Mutating an antibody Fv against SepF

The binder covers a patch of SepF, a cell division protein from Corynebacterium glutamicum, where β-strands meet neighbouring helices and the C-terminal tail. The surface mixes hydrophobic side chains and exposed backbone with acidic and basic groups.

Target sequence: MSYQSTIVPVELHSFEDAQVIGGAFRDGDAVVFDMSLLSREEARRIVDFAAGLCFALRGKMQKIDSVTFAVVPELSNISTSELERAARIR

Starting Fv: VH: EVKLEESGGGLVQPGGSMKLSCVASGISISNYAVSWVRQSPEKGLEWVAEIKTKENNYATHYAASVKGRFTISRDDSKSSVYLQMNNLRPEDTGIYYCTTNRRIFPSMAYWGQGTSLTVSS VL: DIVLTQSPASLAVSLGQRATISCRASESLLLSKIEFLNWFQQRPGQPPKLLIYAGKVLRSGVPARFSGSGSGTDFSLNIHPMEEDDTAMYFCQQYVSRPFTFGGGTKLEIK

A model of the two together, with the target as the first chain:
Amino acid sequence: MSYQSTIVPVELHSFEDAQVIGGAFRDGDAVVFDMSLLSREEARRIVDFAAGLCFALRGKMQKIDSVTFAVVPELSNISTSELERAARIR
Amino acid sequence: EVKLEESGGGLVQPGGSMKLSCVASGISISNYAVSWVRQSPEKGLEWVAEIKTKENNYATHYAASVKGRFTISRDDSKSSVYLQMNNLRPEDTGIYYCTTNRRIFPSMAYWGQGTSLTVSS
Amino acid sequence: DIVLTQSPASLAVSLGQRATISCRASESLLLSKIEFLNWFQQRPGQPPKLLIYAGKVLRSGVPARFSGSGSGTDFSLNIHPMEEDDTAMYFCQQYVSRPFTFGGGTKLEIK
Repeated sequence: MSYQSTIVPVELHSFEDAQVIGGAFRDGDAVVFDMSLLSREEARRIVDFAAGLCFALRGKMQKIDSVTFAVVPELSNISTSELERAARIR
Repeated sequence: EVKLEESGGGLVQPGGSMKLSCVASGISISNYAVSWVRQSPEKGLEWVAEIKTKENNYATHYAASVKGRFTISRDDSKSSVYLQMNNLRPEDTGIYYCTTNRRIFPSMAYWGQGTSLTVSS
Repeated sequence: DIVLTQSPASLAVSLGQRATISCRASESLLLSKIEFLNWFQQRPGQPPKLLIYAGKVLRSGVPARFSGSGSGTDFSLNIHPMEEDDTAMYFCQQYVSRPFTFGGGTKLEIK
């Protein structure tokens, strides 16, 4: 088998965009999400949502910086350095 | 309510010069790379130039067709990006857009309305 | 330079049906496990509007009837159901390497 996960970068504009994180993560992809456009309250809700996803789906959450987090599926082979590069695309 | 507004276009003869401006509001462009993209019926959409942030040493990149003739610059205190265009050719004719992205994907998420440049005898 | 070839150049679709636009890249757009492919919509007299980024991520505020799929060199934009407001030009664009290049566009209209 050569199934491979991708990294899905997501720019969040509101809590409704949490669906994009959930969909990609359920499909087996890592998700790097940017909360820089969100209020502090919305960002907290997103992080709580992502933590719940990781708990339910046996994933792992990583903080990349103050406004950027990632969720990584249990069976993926995505490295921390790959997540960090994804977060720094400008 | 991010807004980018281009200005400075017009009619110019071949060999002439023109300077385009792009002013941003609703976003602090000092944190983001800015590009110029032009559009013509003959060539479609073409990326022209990019200028990166202070964190990236204001690095600039140009399409081969404009390198040596065009200079992109920025003044973050005025929330502005500029495109100095020298030795203009008829094939530079088109609508010029400034565009920017966020800190992470997506690229070219915000576009201005464009400013028209015509290079003709 | 990475060449993006869109097909078809023009497409007419009945209201409520599915429109499919293809984009083929001369090189893979996968870098560091990310697909560097965007889809834009452009209505007459307007700048391009970003619809889909990273091949399949729907931009906030874009209707769910738009979707992107594909990987590597072959990508598709799907619109289902087709609505009158979807009459526009559509462009794919790669951002994996400079110069950043665009497809030639697909004109989509109601049949």

All structures and binding effects here are computed, not measured. Numbering is sequential along each chain. Binder residues are labelled heavy or light, and unlabelled residues belong to SepF. Each variant is made from the parent, the best design so far.

Light Ile34Trp and light Ser60Asn come first. The isoleucine, in CDR-L1, rests against Ile7, Pro9 and Ala86, while the serine, in CDR-L2, touches His13 and hydrogen-bonds to Asp17. The predicted binding outlook is strongly negative. The complex cannot be placed reliably, so crowding by tryptophan is only a guess.

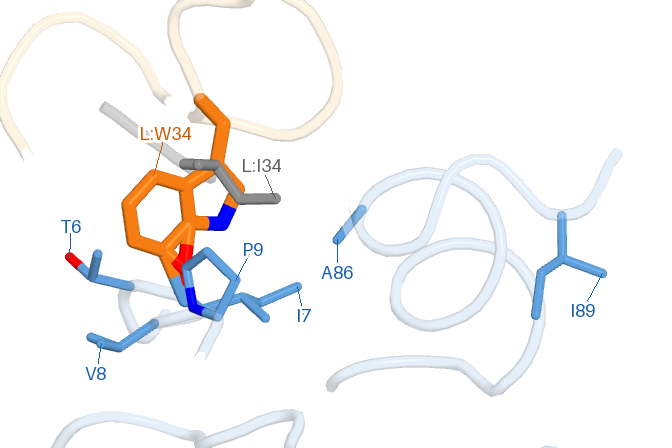
Light Ile34Trp near Ile7, Pro9 and Ala86, with the old side chain gray, the new one orange and target residues blue. Only one of the repeated predictions is pictured each time, with dashes for its possible hydrogen bonds; only those that persist from model to model count as bonds in the text.

Heavy Arg102Tyr is paired with light Val57Asp. The CDR-H3 arginine touches Leu37 and forms a salt bridge with Glu11, and the CDR-L2 valine grazes Val8, Pro9, Val10 and Val20. This binder is predicted to bind far more loosely, and no dependable pose emerges. A carboxylate beside hydrophobic residues may be costly, though either mutation could be responsible.

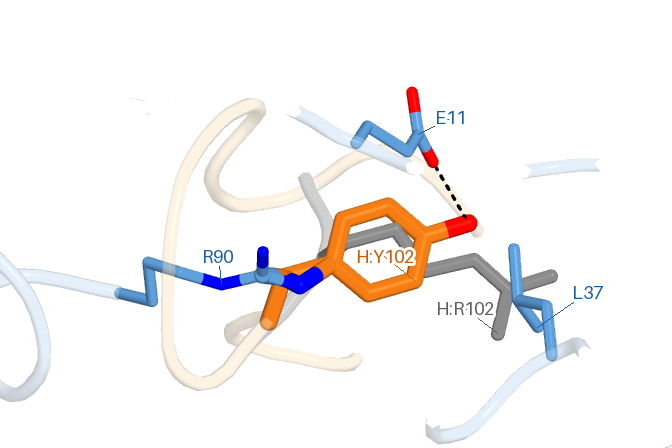
Heavy Arg102Tyr with Glu11, Leu37 and Arg90.

Heavy Arg102Thr replaces the same arginine, alongside light Ser32Glu at a CDR-L1 serine that only brushes Ile7 and Arg85. Compared with the parent, the variant is the stronger predicted binder, and both mutations carry forward. Threonine still touches Glu11 but gives up the salt bridge and Leu37, while glutamate forms a salt bridge with Arg85. That new pairing plausibly helps, but neither mutation is tested alone.

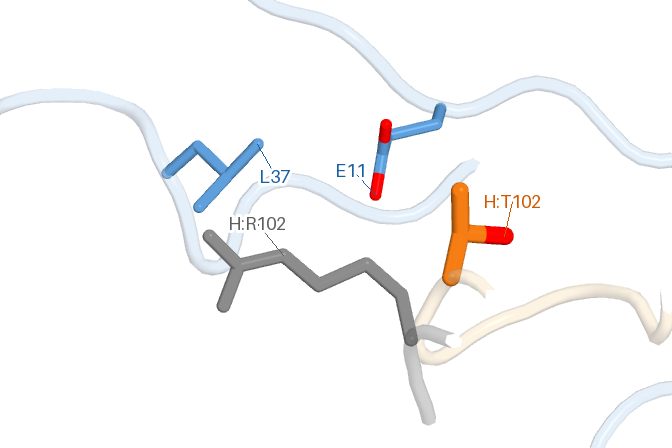
Heavy Arg102Thr with Glu11 and Leu37.

Heavy Arg103Lys changes a CDR-H3 arginine that forms salt bridges with Asp34 and Asp65, hydrogen-bonds to Thr68 and lies against the like-charged Arg90. With lysine installed, the binder is expected to be inferior. Lysine touches Ser36 and Arg90 and makes backbone hydrogen bonds with Glu11 and Arg90. It probably suffers by keeping the positive charge without the compensating salt bridges.

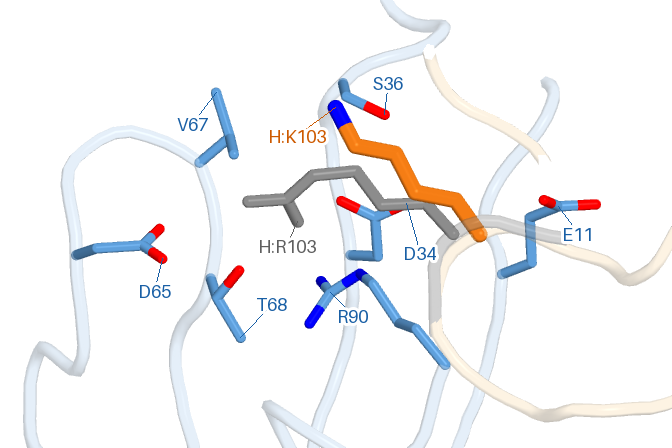
Heavy Arg103Lys among Asp34, Asp65, Thr68 and Arg90.

Here heavy Thr102His and heavy Arg103Glu are examined, replacing the threonine on Glu11 and the arginine paired with Asp34 and Asp65. Predicted binding is diminished. Histidine hydrogen-bonds to Asp34 and glutamate pairs with Arg90, but these apparently do not repay the loss of the arginine's bonds and of the heavy Pro106 contact with Ile89.

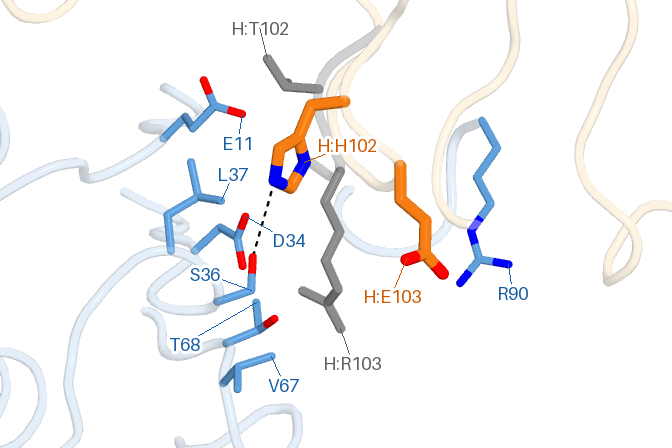
Heavy Arg103Glu and heavy Thr102His with Glu11, Asp34 and Arg90.

Heavy Thr102Ala and heavy Phe105Tyr alter CDR-H3 residues lying on Glu11 and Pro9, respectively. In this variant the modelled hold on SepF is weaker. Alanine scarcely reaches Glu11, tyrosine stays on Pro9, and light Lys33 loses Ile78. Either reduced packing or a hydroxyl in nonpolar surroundings could be the cost.

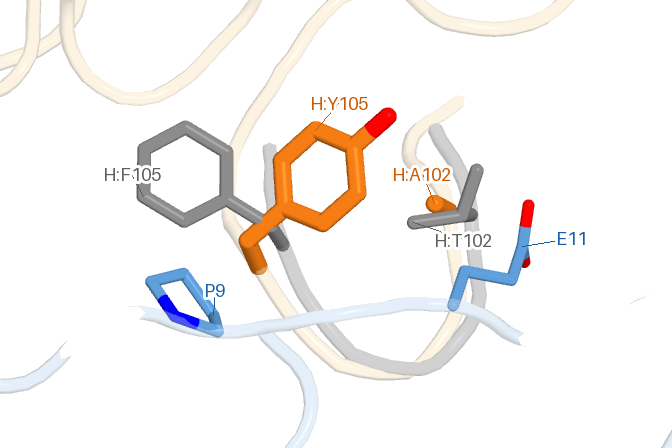
Heavy Phe105Tyr and heavy Thr102Ala with Pro9 and Glu11.

Heavy Ile104Trp comes with light Val57Trp. The CDR-H3 isoleucine contacts Pro9, Glu11 and Asp34, and the valine skims the strand around Pro9. The computed outlook is strongly negative. No trustworthy pose results, perhaps because one or both bulky indoles keep the surfaces apart.

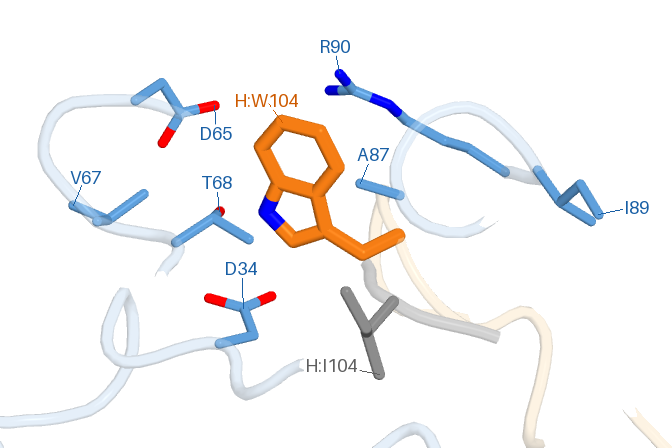
Heavy Ile104Trp near Asp34, Ala87, Ile89 and Arg90.

Heavy Arg103Asn and light Ser60Tyr replace the arginine bonded to Asp34, Asp65 and Thr68 and the serine bonded to Asp17. The prediction for this pair is looser binding. Asparagine hydrogen-bonds to Glu11 instead, and tyrosine keeps His13 but loses the Asp17 bond. The polar interactions given up at either site may account for this.

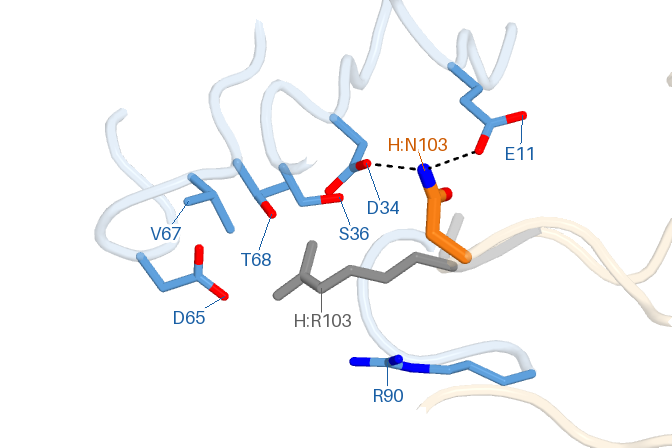
Heavy Arg103Asn with Glu11, Asp34, Asp65 and Thr68.

Light Ile34His is combined with light Tyr53Ser. The isoleucine sits on Ile7, Pro9 and Ala86, while the framework tyrosine lies against Val10 and hydrogen-bonds to the Glu11 backbone. The variant is predicted to be much weaker than the parent, and its placement is uncertain. Both mutations plausibly sacrifice hydrophobic contact along the same strand.

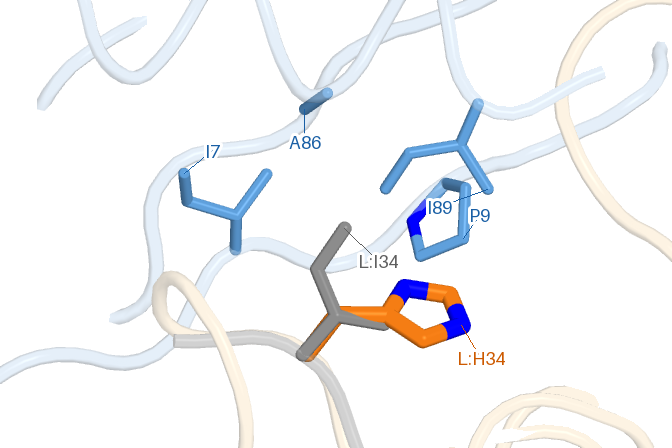
Light Ile34His laid onto the earlier design's pose, with Ile7, Pro9, Ala86 and Ile89.

Heavy Thr102Arg restores the starting residue where threonine touches Glu11, and light Glu32Asp shortens the acid paired with Arg85. With both installed, the binder is expected to prove inferior. Arginine regains Leu37 and its Glu11 salt bridge, and aspartate still pairs with Arg85, but heavy Arg103 loses its Asp34 salt bridge and light Lys33 loses Ile78. These indirect losses may outweigh the restored contacts.

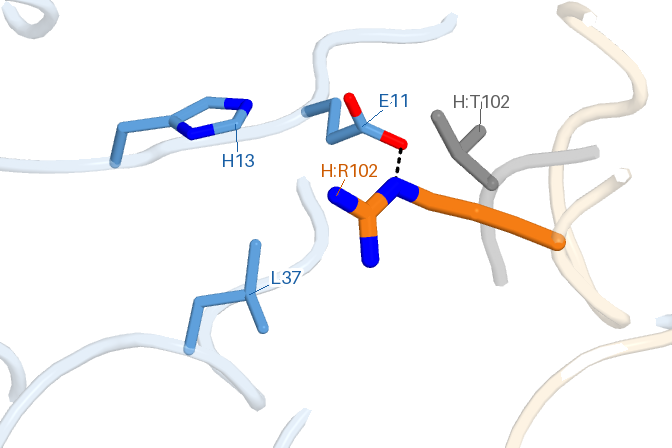
Heavy Thr102Arg with Glu11, His13 and Leu37.

Heavy Arg103Tyr is examined alone, again replacing the arginine that bonds to Asp34, Asp65 and Thr68 beside Arg90. Predicted binding is enhanced, and this variant becomes the parent. Tyrosine simply lies against Arg90, and the loop's contacts shift. Heavy Phe105 gains Val10 and Val32, heavy Ile104 trades Asp34 for Ile89, heavy Thr102 leaves Glu11 and heavy Pro106 leaves Ile89. A neutral ring likely relieves repulsion while letting its neighbours settle onto hydrophobic surface. Removing the positive charge may not suffice, since the double mutants with glutamate or asparagine here fare worse.

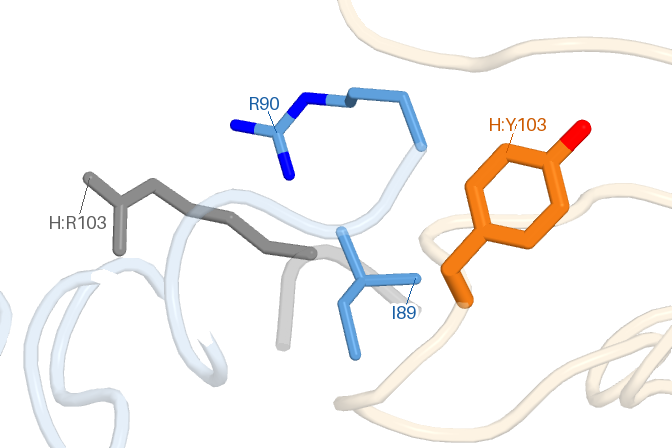
Heavy Arg103Tyr with Ile89 and Arg90, the old binder laid onto the new pose.

Light Lys33Arg changes a CDR-L1 lysine that touches Thr6 and Ile7, shares a backbone hydrogen bond with Ile7 and pairs with Glu82. The variant's predicted hold is weaker. Arginine keeps these interactions, adds hydrogen bonds to Asn77 and the Ser5 backbone, and reaches Ile78, while light Leu31 loses Ile89. The contacts do not clearly explain the decline.

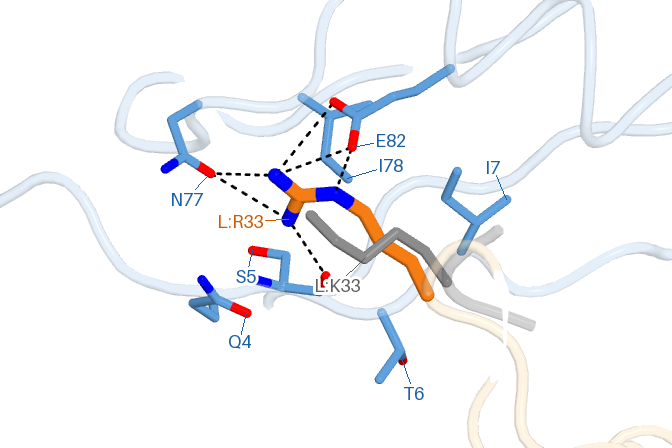
Light Lys33Arg with Ser5, Ile7, Asn77 and Glu82.

Heavy Phe105Asn replaces a ring that now spans Pro9, Val10, Glu11, Val32, Phe33 and Asp34. The modelled outlook is strongly negative. Asparagine retains only Pro9. Heavy Ile104 picks up Val32 and Asp34, but both it and light Leu31 lose Ile89. A small polar amide probably cannot fill the ring's place across the strands.

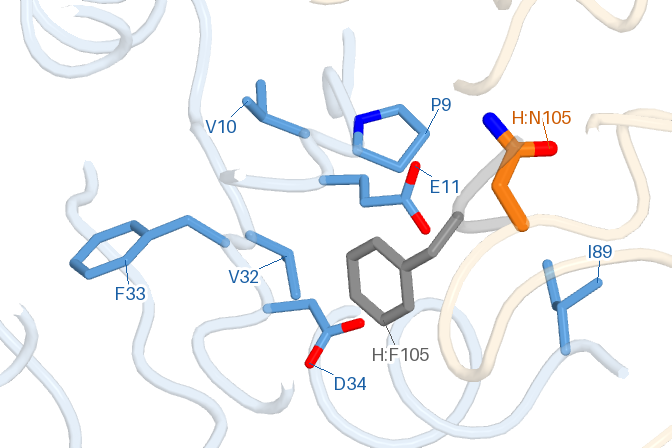
Heavy Phe105Asn with Pro9, Val10, Val32 and Phe33.

Light Phe36Ser changes a CDR-L1 ring resting on Ile89. This binder is predicted to bind more loosely. Serine hydrogen-bonds to Arg90, but heavy Ile104 loses Pro9 and heavy Phe105 loses Val32 and Phe33. The light-chain ring thus seems to support CDR-H3 as well as covering Ile89.

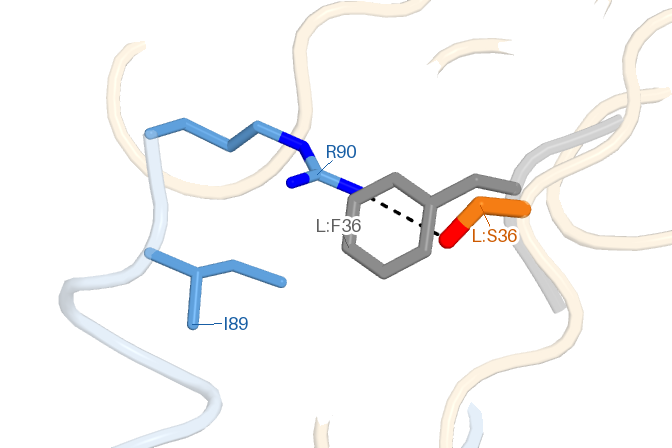
Light Phe36Ser with Ile89 and Arg90.

Heavy Tyr103Lys and light Lys33Arg replace the tyrosine on Arg90 and the lysine on Thr6, Ile7 and Glu82. The resulting variant is the weaker predicted binder. The arginine again reaches Ser5, Asn77 and Ile78, and the new lysine makes backbone hydrogen bonds with Glu11 and Arg90. Heavy Phe105 loses Val10 and Val32 and heavy Ile104 loses Ile89, suggesting that the fit gained with tyrosine is undone, although the arginine is also unfavourable alone.

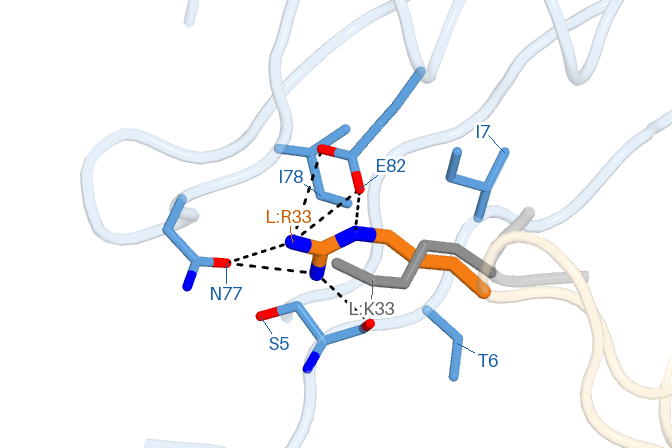
Light Lys33Arg with Ser5, Asn77, Ile78 and Glu82.

Heavy Ile104Leu moves the branch point of a side chain touching Pro9, Ala87 and Ile89. With leucine installed, the binder is expected to be far inferior. Leucine gains Val10, Val32 and Asp34 but loses Ile89, while heavy Phe105 loses Val10, Val32 and Phe33. Leucine appears to compete for surface that the ring fills better.

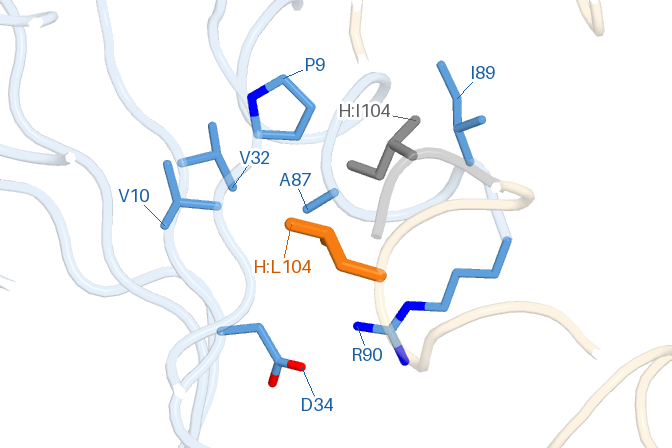
Heavy Ile104Leu with Pro9, Val10, Val32 and Ile89, the old binder laid onto the new pose.

Here heavy Phe105Met is examined, replacing the ring that lies across Pro9 to Glu11 and Val32 to Asp34. Computed binding is greatly diminished. Methionine keeps only Pro9, and heavy Ile104 shifts from Ala87 and Ile89 to Glu11 and Asp34. Taken with the asparagine result, this suggests that the site needs a ring's shape as well as hydrophobicity.

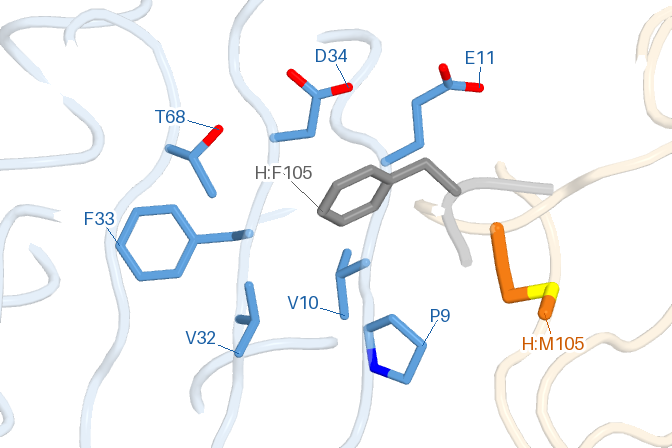
Heavy Phe105Met with Pro9, Val10, Val32 and Asp34.

The best design carries heavy Arg102Thr, heavy Arg103Tyr and light Ser32Glu. It is predicted to bind far better than the starting Fv, and its interface is modelled with confidence.

Final Fv: VH: EVKLEESGGGLVQPGGSMKLSCVASGISISNYAVSWVRQSPEKGLEWVAEIKTKENNYATHYAASVKGRFTISRDDSKSSVYLQMNNLRPEDTGIYYCTTNTYIFPSMAYWGQGTSLTVSS VL: DIVLTQSPASLAVSLGQRATISCRASESLLLEKIEFLNWFQQRPGQPPKLLIYAGKVLRSGVPARFSGSGSGTDFSLNIHPMEEDDTAMYFCQQYVSRPFTFGGGTKLEIK

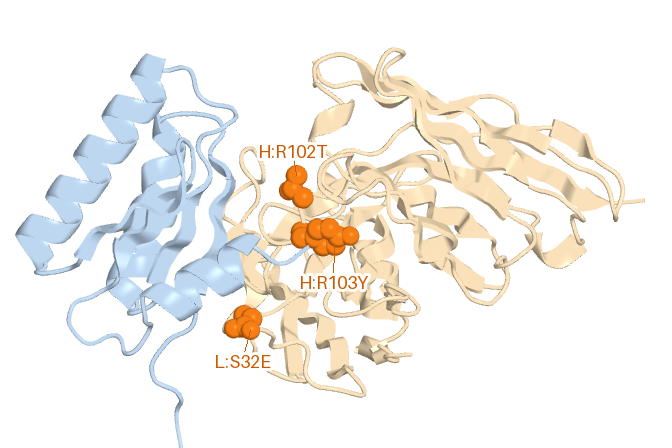
The whole final complex, with SepF pale blue, the binder pale orange and the side chains that differ from the start as orange spheres.

The predictions favour a closely fitted hydrophobic centre: phenylalanine at heavy 105 across the strands, β-branched isoleucine at heavy 104 against Pro9, Ala87 and Ile89, a neutral aromatic at heavy 103 on Arg90, and phenylalanine at light 36 on Ile89. Around it they favour lysine at light 33 facing Glu82 and, as a pair, glutamate at light 32 facing Arg85 with threonine at heavy 102. Light Ile34, light Tyr53, light Val57 and light Ser60 seem worth keeping, though they are changed only in double mutants.

They disfavour a positive charge at heavy 103, the loss of either phenylalanine ring and, less certainly, added bulk or charge beside the Pro9 strand. Even conservative swaps can lower predicted binding, and extra hydrogen bonds do not appear to compensate for disturbed hydrophobic packing.